Our starting design was an antibody Fv, modelled against the bacterial mRNA interferase MazF with both of its chains on the target.

The target sequence: MRGSLITVAIRGDFGKPRPALVIQANQFSEHTSITVLPITSTLIAAPLLRVTIEPNSENGLLKPSQVMIDKIVTVRCDKISSIFGYIHTDEMIQIERCLAVFLGIVK

The starting design: VH: QVQLVQSGAEVKKPGASVKVSCKGSGYDFKRYSIHWVRQAPGQRLEWIGEIIPEFGTAKYNQKFKGRVTLTVDISASTAYMELSSLRSEDTAVYYCARQPYYNVREFDIWGQGTLVTVSS VL: DVVMTQSPLSLPVTPGEPASISCRSSQSLLHWDGSNELNWYLQKPGQSPQLLIYGASDRASGVPDRFSGSGSGTDFTLKISRVEAEDVGVYYCMQDLEVLLTFGQGTKVEIK

Predicted complex (target, then binder):
Amino acid sequence: MRGSLITVAIRGDFGKPRPALVIQANQFSEHTSITVLPITSTLIAAPLLRVTIEPNSENGLLKPSQVMIDKIVTVRCDKISSIFGYIHTDEMIQIERCLAVFLGIVK
Amino acid sequence: QVQLVQSGAEVKKPGASVKVSCKGSGYDFKRYSIHWVRQAPGQRLEWIGEIIPEFGTAKYNQKFKGRVTLTVDISASTAYMELSSLRSEDTAVYYCARQPYYNVREFDIWGQGTLVTVSS
Amino acid sequence: DVVMTQSPLSLPVTPGEPASISCRSSQSLLHWDGSNELNWYLQKPGQSPQLLIYGASDRASGVPDRFSGSGSGTDFTLKISRVEAEDVGVYYCMQDLEVLLTFGQGTKVEIK
């Protein structure tokens, strides 16, 4: 489900799970893989590459965190957890804008 | 109150097995991994392994692979560490500690420790 | 294996004075998300370890601001600006970058 938060195991994390935001459109939900943006609690000042999300009951995050726009990754569906939260629509719109800029889709 | 409560001290003979329990309360048990760490008398802390409750998957320090088994019972909010073929050098305090496996990389809550003594 | 080396191993202190503990890793602890995967724990006499610092420099909840962590890559420092009697115990650094988690030898801080 696009906009949901899940836990994924990424090769660059030695199999350690981390939170990630589902950005794959729902019409592609039958694929054996899912495209996500990793989330980190390591906060840096990089406003085009990092979107900060404050923890709340809807998103299920435990600390202030950042969605990593430049670290898009596709993982197999057997490497993800159940959904633990959802981000707010306003935050999703901000993330989508940053993605479009990063990918060169928008001028 | 968030806490991890471990089973009581054990005295075992060489060659036996021990199973230590670690019960979590006050938090969503499946959202934290459980790590096991031991400390022999006068020695540094030594990592044994990790179990991720939601997936039931475990990772082990290769030093202990083949002798240690980590399991979890989510409905009871309890993790278990079983160590077999005990030797005198396995005498130590065994701790469980939780780590938010989806957000941060720290052990924020530790159990009180379980002394396992291996003597003939 | 990532080897963690602490110095000093024993640190007698006078209450009210500063203390400094060094931790060196055999390889860089810098993660690709920009964090340093270095934690500090305090084990008070007869107690289980408690988290002080994570990410090299971030204080855990409830930890007094007299504790500070610094460093990057392979060299890290824990400082106590003014040691208090309740600060006695063994301080450990730990790396959490790789699957195999490893601890330093410990630094025993005691009142002289």

Every structure and binding effect here was computed, not measured. Numbering runs sequentially along each chain. I'll label antibody residues heavy or light, and all others belong to MazF.

Heavy Arg31 hydrogen-bonded to the backbone of Gly60, and heavy Glu54 to Ser82, while heavy Phe55 rested on Ile80 and Ser81. Light Trp32 lay across a broad patch that included Met68. Salt bridges joined light Asp33 to Arg18, light Asp96 to Lys16, heavy Arg105 to Asp13, and heavy Glu106 to Lys63.

## Trial 1: light W32D

The predicted outcome of light W32D was a less stable complex. This CDR-L1 tryptophan had hydrogen-bonded to Asp13 and the Gly12 backbone while covering Arg18, Pro38, Met68 and Lys71. Aspartate only grazed Lys71, and the pose shifted. Presumably a small carboxylate could not replace so much ring surface. The parent sequence, our best design so far, stayed as it was.

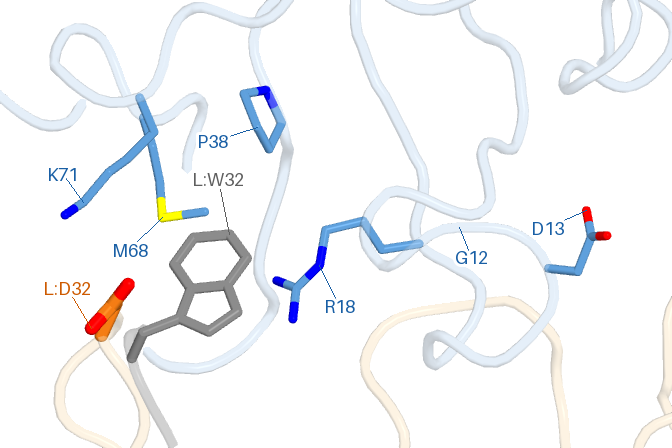
Light W32D, with the old side chain gray, the new one orange, and target residues including Asp13, Met68 and Lys71 blue. These views use one predicted model apiece and draw its polar contacts as dashes; the description keeps to bonds found in a majority of the models.

## Trial 2: light Y54W

Light Y54W was likely neutral for binding, relative to the parent sequence. The framework tyrosine had hydrogen-bonded to Lys63, whereas tryptophan merely brushed Lys63 and Ser41. That bond seemed dispensable, but the larger ring offered no advantage and was not kept.

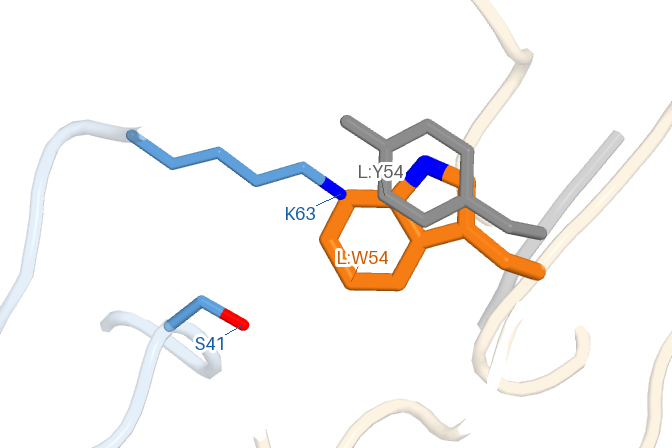
Light Y54W beside Ser41 and Lys63.

## Trial 3: heavy E54N

In the modelled complex, heavy E54N was a strongly affinity-reducing change. The CDR-H2 glutamate had hydrogen-bonded to the backbone and side chain of Ser82. Asparagine, shorter and neutral, may have been unable to do the same, although the variant could not be placed reliably enough to tell. Glutamate stayed.

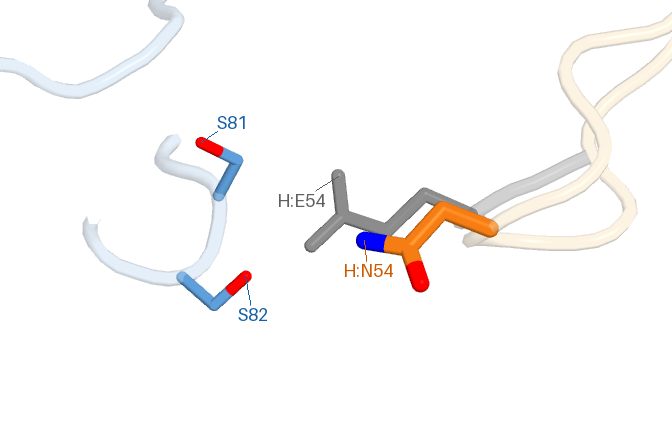
Heavy E54N laid onto the earlier design's pose, near Ser81 and Ser82.

## Trial 4: light V99E

With light V99E, the target was expected to be held more tightly. The CDR-L3 valine had leaned on Phe14, which glutamate scarcely reached, so the local contact did not explain the gain. Elsewhere, heavy Phe55 picked up Val8 and Ala9, while heavy Arg105 lost its salt bridge and light Trp32 let go of Gly12. This variant became the parent sequence.

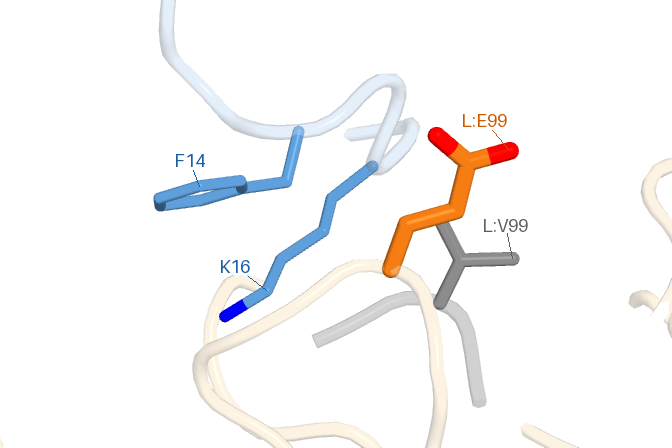
Light V99E beside Phe14 and Lys16.

## Trial 5: light D33Q

The short version for light D33Q: much worse predicted binding. This CDR-L1 aspartate had paired with Arg18, hydrogen-bonded to Thr40 and touched Met68. The glutamine variant had no trustworthy placement and was dropped. Losing the negative charge opposite Arg18 was a plausible cause.

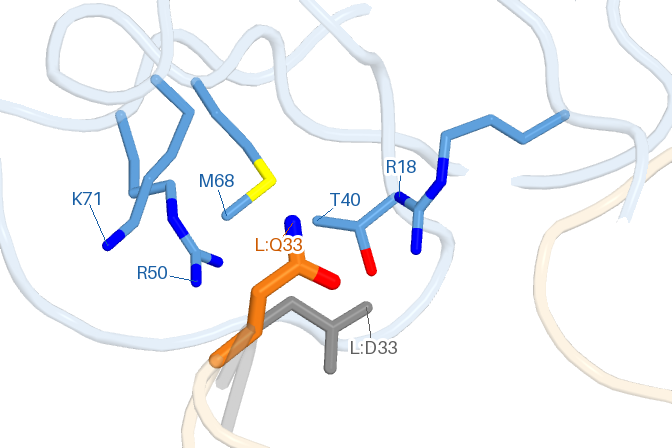
Light D33Q laid onto the earlier design's pose, near Arg18, Thr40, Arg50 and Met68.

## Trial 6: heavy R31K

The computed interaction of the heavy R31K variant lost a great deal of strength against the parent sequence. In CDR-H1, arginine had bonded to the Gly60 backbone and rested against Phe84. Lysine preserved the charge yet gave no dependable pose, suggesting that arginine's reach or flat guanidinium group mattered. The mutation was discarded.

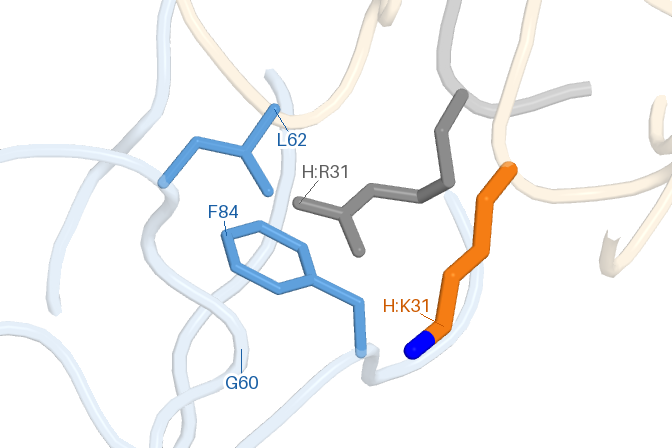
Heavy R31K near Gly60, Leu62 and Phe84.

## Trial 7: heavy R105N and light W32D

Together, heavy R105N and light W32D left the predicted stability of the complex about unchanged. The CDR-H3 arginine had pressed against Lys16 despite their like charges; asparagine removed that repulsion and most of the contact. Light Trp32, by now lying only on Met68 and Lys71, gave way to an aspartate that formed a salt bridge with Lys71.

Why was light W32D tolerated this time? Perhaps tryptophan had less to lose, or perhaps its partner mutation compensated. The trial could not separate these, and neither mutation was kept.

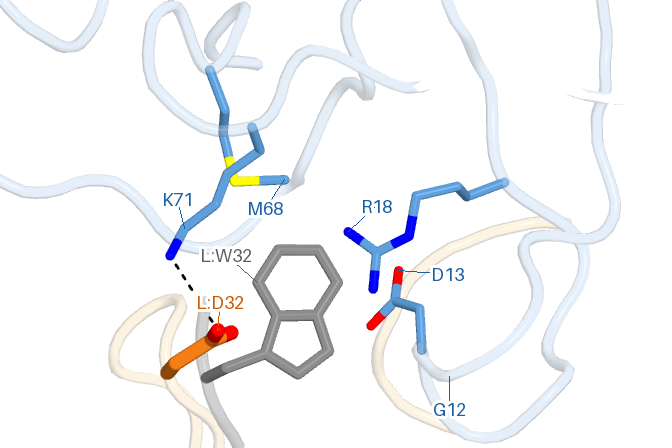
Light W32D among Gly12, Asp13, Arg18, Met68 and Lys71.

## Trial 8: heavy R31Y

Relative to the parent sequence, heavy R31Y was predicted to be highly detrimental to binding. You might imagine tyrosine suiting Phe84, but no convincing pose emerged. Its hydroxyl was probably a poor substitute for arginine at the Gly60 backbone, and arginine remained.

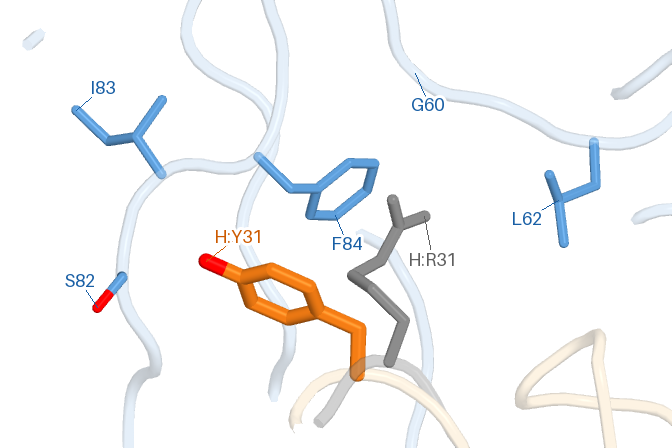
Heavy R31Y near Gly60, Leu62, Ser82 and Phe84.

## Trial 9: heavy R31F

Heavy R31F was computed to be a sharply affinity-reducing change. Phenylalanine's side chain could offer Gly60 no hydrogen bond, and the variant's placement was again uncertain. An aromatic neighbor for Phe84 was apparently not enough, and the parent sequence stood.

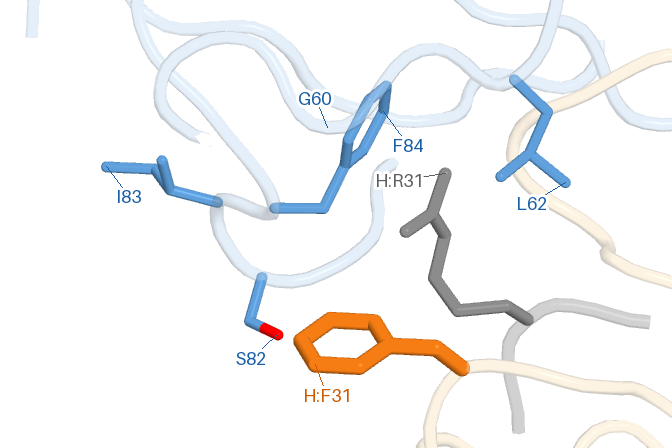
Heavy R31F near Gly60, Leu62, Ile83 and Phe84.

## Trial 10: heavy V104S

With heavy V104S, the target was expected to be held about equally tightly. This CDR-H3 valine only skimmed Thr42, and serine made no lasting contact, so there was probably little at stake. Contacts elsewhere came and went, and valine was retained.

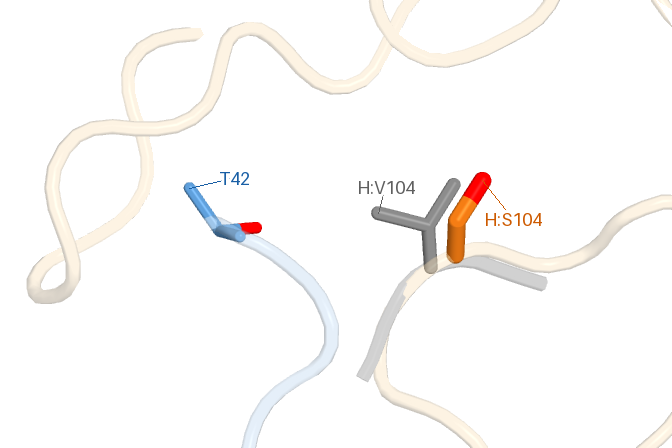
Heavy V104S beside Thr42.

## Trial 11: heavy F55Y

In short, the prediction for heavy F55Y was far worse binding. The CDR-H2 phenylalanine had nestled among Thr7, Val8, Ala9, Lys79 and Ile80. Tyrosine's extra hydroxyl may have crowded that site or been buried without a partner, but with no reliable pose this remained a guess. Phenylalanine stayed.

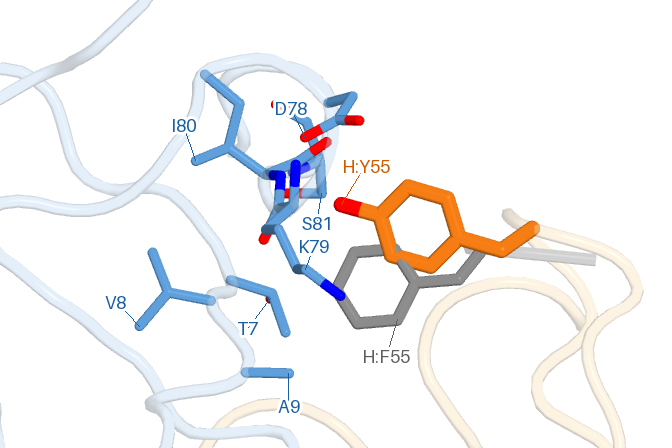
Heavy F55Y laid onto the earlier design's pose, near Thr7, Val8, Ala9, Lys79 and Ile80.

## Trial 12: light E37L

The modelled interaction of the light E37L variant gained strength over the parent sequence. This CDR-L1 glutamate had formed a salt bridge with Lys16, which leucine hardly touched, so the direct contact did not account for the result. Elsewhere, heavy Asn103 settled against Arg18 and light Trp32 regained its hydrogen bond to Asp13, though other contacts were lost. The benefit may have come from that rearrangement. The mutation joined light V99E in the parent sequence.

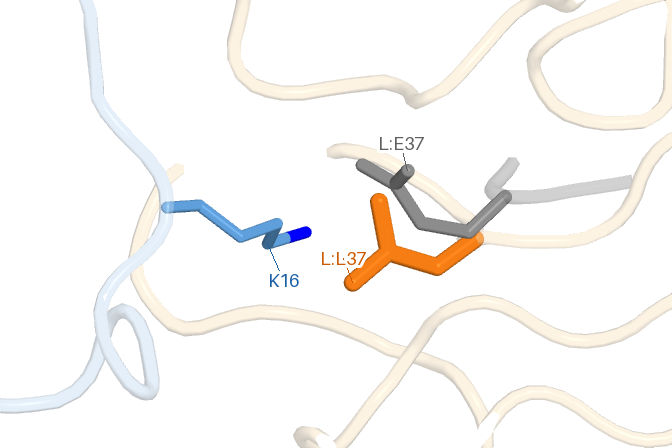
Light E37L beside Lys16.

## Trial 13: heavy Y102D and light G34E

The predicted outcome of heavy Y102D with light G34E was a more stable complex. In CDR-H3, tyrosine had lain against Pro19, Thr40, Ser41 and Lys63 and hydrogen-bonded to Ser65. Aspartate instead made a hydrogen bond to Ser41 and a salt bridge with Lys63, a reasonable match for that polar, positive patch.

In CDR-L1, glycine had made no consistent contact, and glutamate just grazed Thr42 and Ile44. Heavy Glu50 also gained a salt bridge with Lys16. Because the mutations arrived together, we could credit neither alone, and both were carried forward.

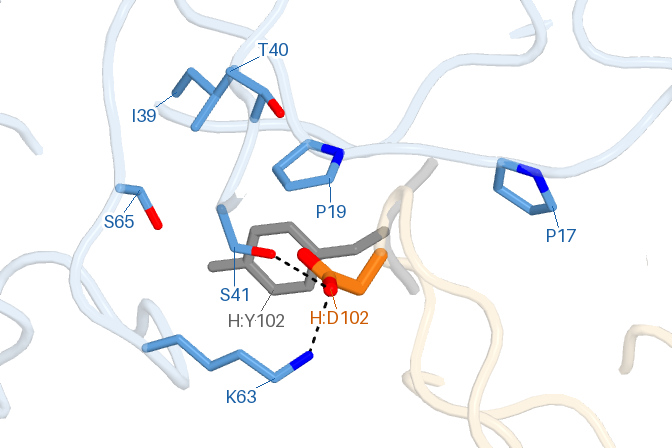
Heavy Y102D among Pro19, Thr40, Ser41, Lys63 and Ser65.

## Trial 14: heavy R31K

Tried in the updated parent sequence, heavy R31K was likely detrimental to binding. The predicted loss was smaller than before, and this time there was a pose to inspect. Lysine held neither Gly60 nor Phe84, supporting the idea that charge alone was insufficient. Arginine was kept.

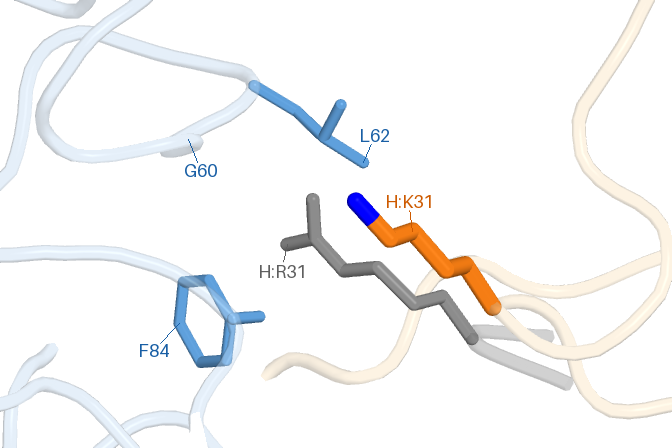
Heavy R31K beside Gly60, Leu62 and Phe84.

## Trial 15: light S35L

In the modelled complex, light S35L greatly reduced affinity. Both serine and leucine sat against Thr42 from this CDR-L1 position, while heavy Glu50 lost its packing against Lys16. Those contacts did little to explain so large a drop, though a bulky nonpolar group may have fitted poorly here. The mutation was not adopted.

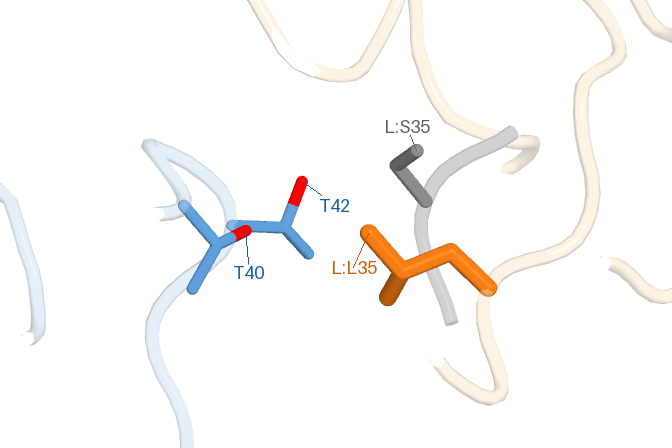
Light S35L beside Thr40 and Thr42.

## What MazF wanted from a binder

The best design overall carried light V99E, light E37L, light G34E and heavy Y102D. It was predicted to bind far better than the start, with a confidently modelled interface.

The final design: VH: QVQLVQSGAEVKKPGASVKVSCKGSGYDFKRYSIHWVRQAPGQRLEWIGEIIPEFGTAKYNQKFKGRVTLTVDISASTAYMELSSLRSEDTAVYYCARQPYDNVREFDIWGQGTLVTVSS VL: DVVMTQSPLSLPVTPGEPASISCRSSQSLLHWDESNLLNWYLQKPGQSPQLLIYGASDRASGVPDRFSGSGSGTDFTLKISRVEAEDVGVYYCMQDLEELLTFGQGTKVEIK

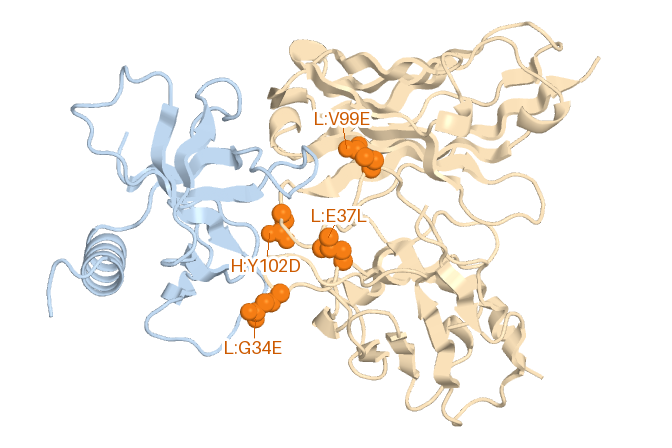
The whole final complex, with MazF pale blue, the antibody pale orange, and side chains that differ from the start as orange spheres.

So what did the predictions favor? They favored arginine at heavy 31 for Gly60 and Phe84, glutamate at heavy 54 for Ser82, phenylalanine at heavy 55 against Lys79 and Ile80, and aspartate at light 33 opposite Arg18. Even conservative replacements at these positions were costly. They also preferred a small serine to leucine at light 35. Tryptophan at light 32 supplied broad contact, although aspartate was tolerated in a later parent sequence alongside heavy R105N.

The target's lysines ended up facing acidic side chains: heavy Asp102 and heavy Glu106 at Lys63, and heavy Glu50 and light Asp96 at Lys16. Yet not every salt bridge was worth keeping, since leucine outperformed glutamate at light 37. Glutamate was favored at light 99 despite making little contact, while light 54 and heavy 104 tolerated the replacements tried. The changes to avoid, by these predictions, were neutral amides at heavy 54 or light 33, lysine or aromatic rings at heavy 31, an added hydroxyl at heavy 55, and nonpolar bulk at light 35.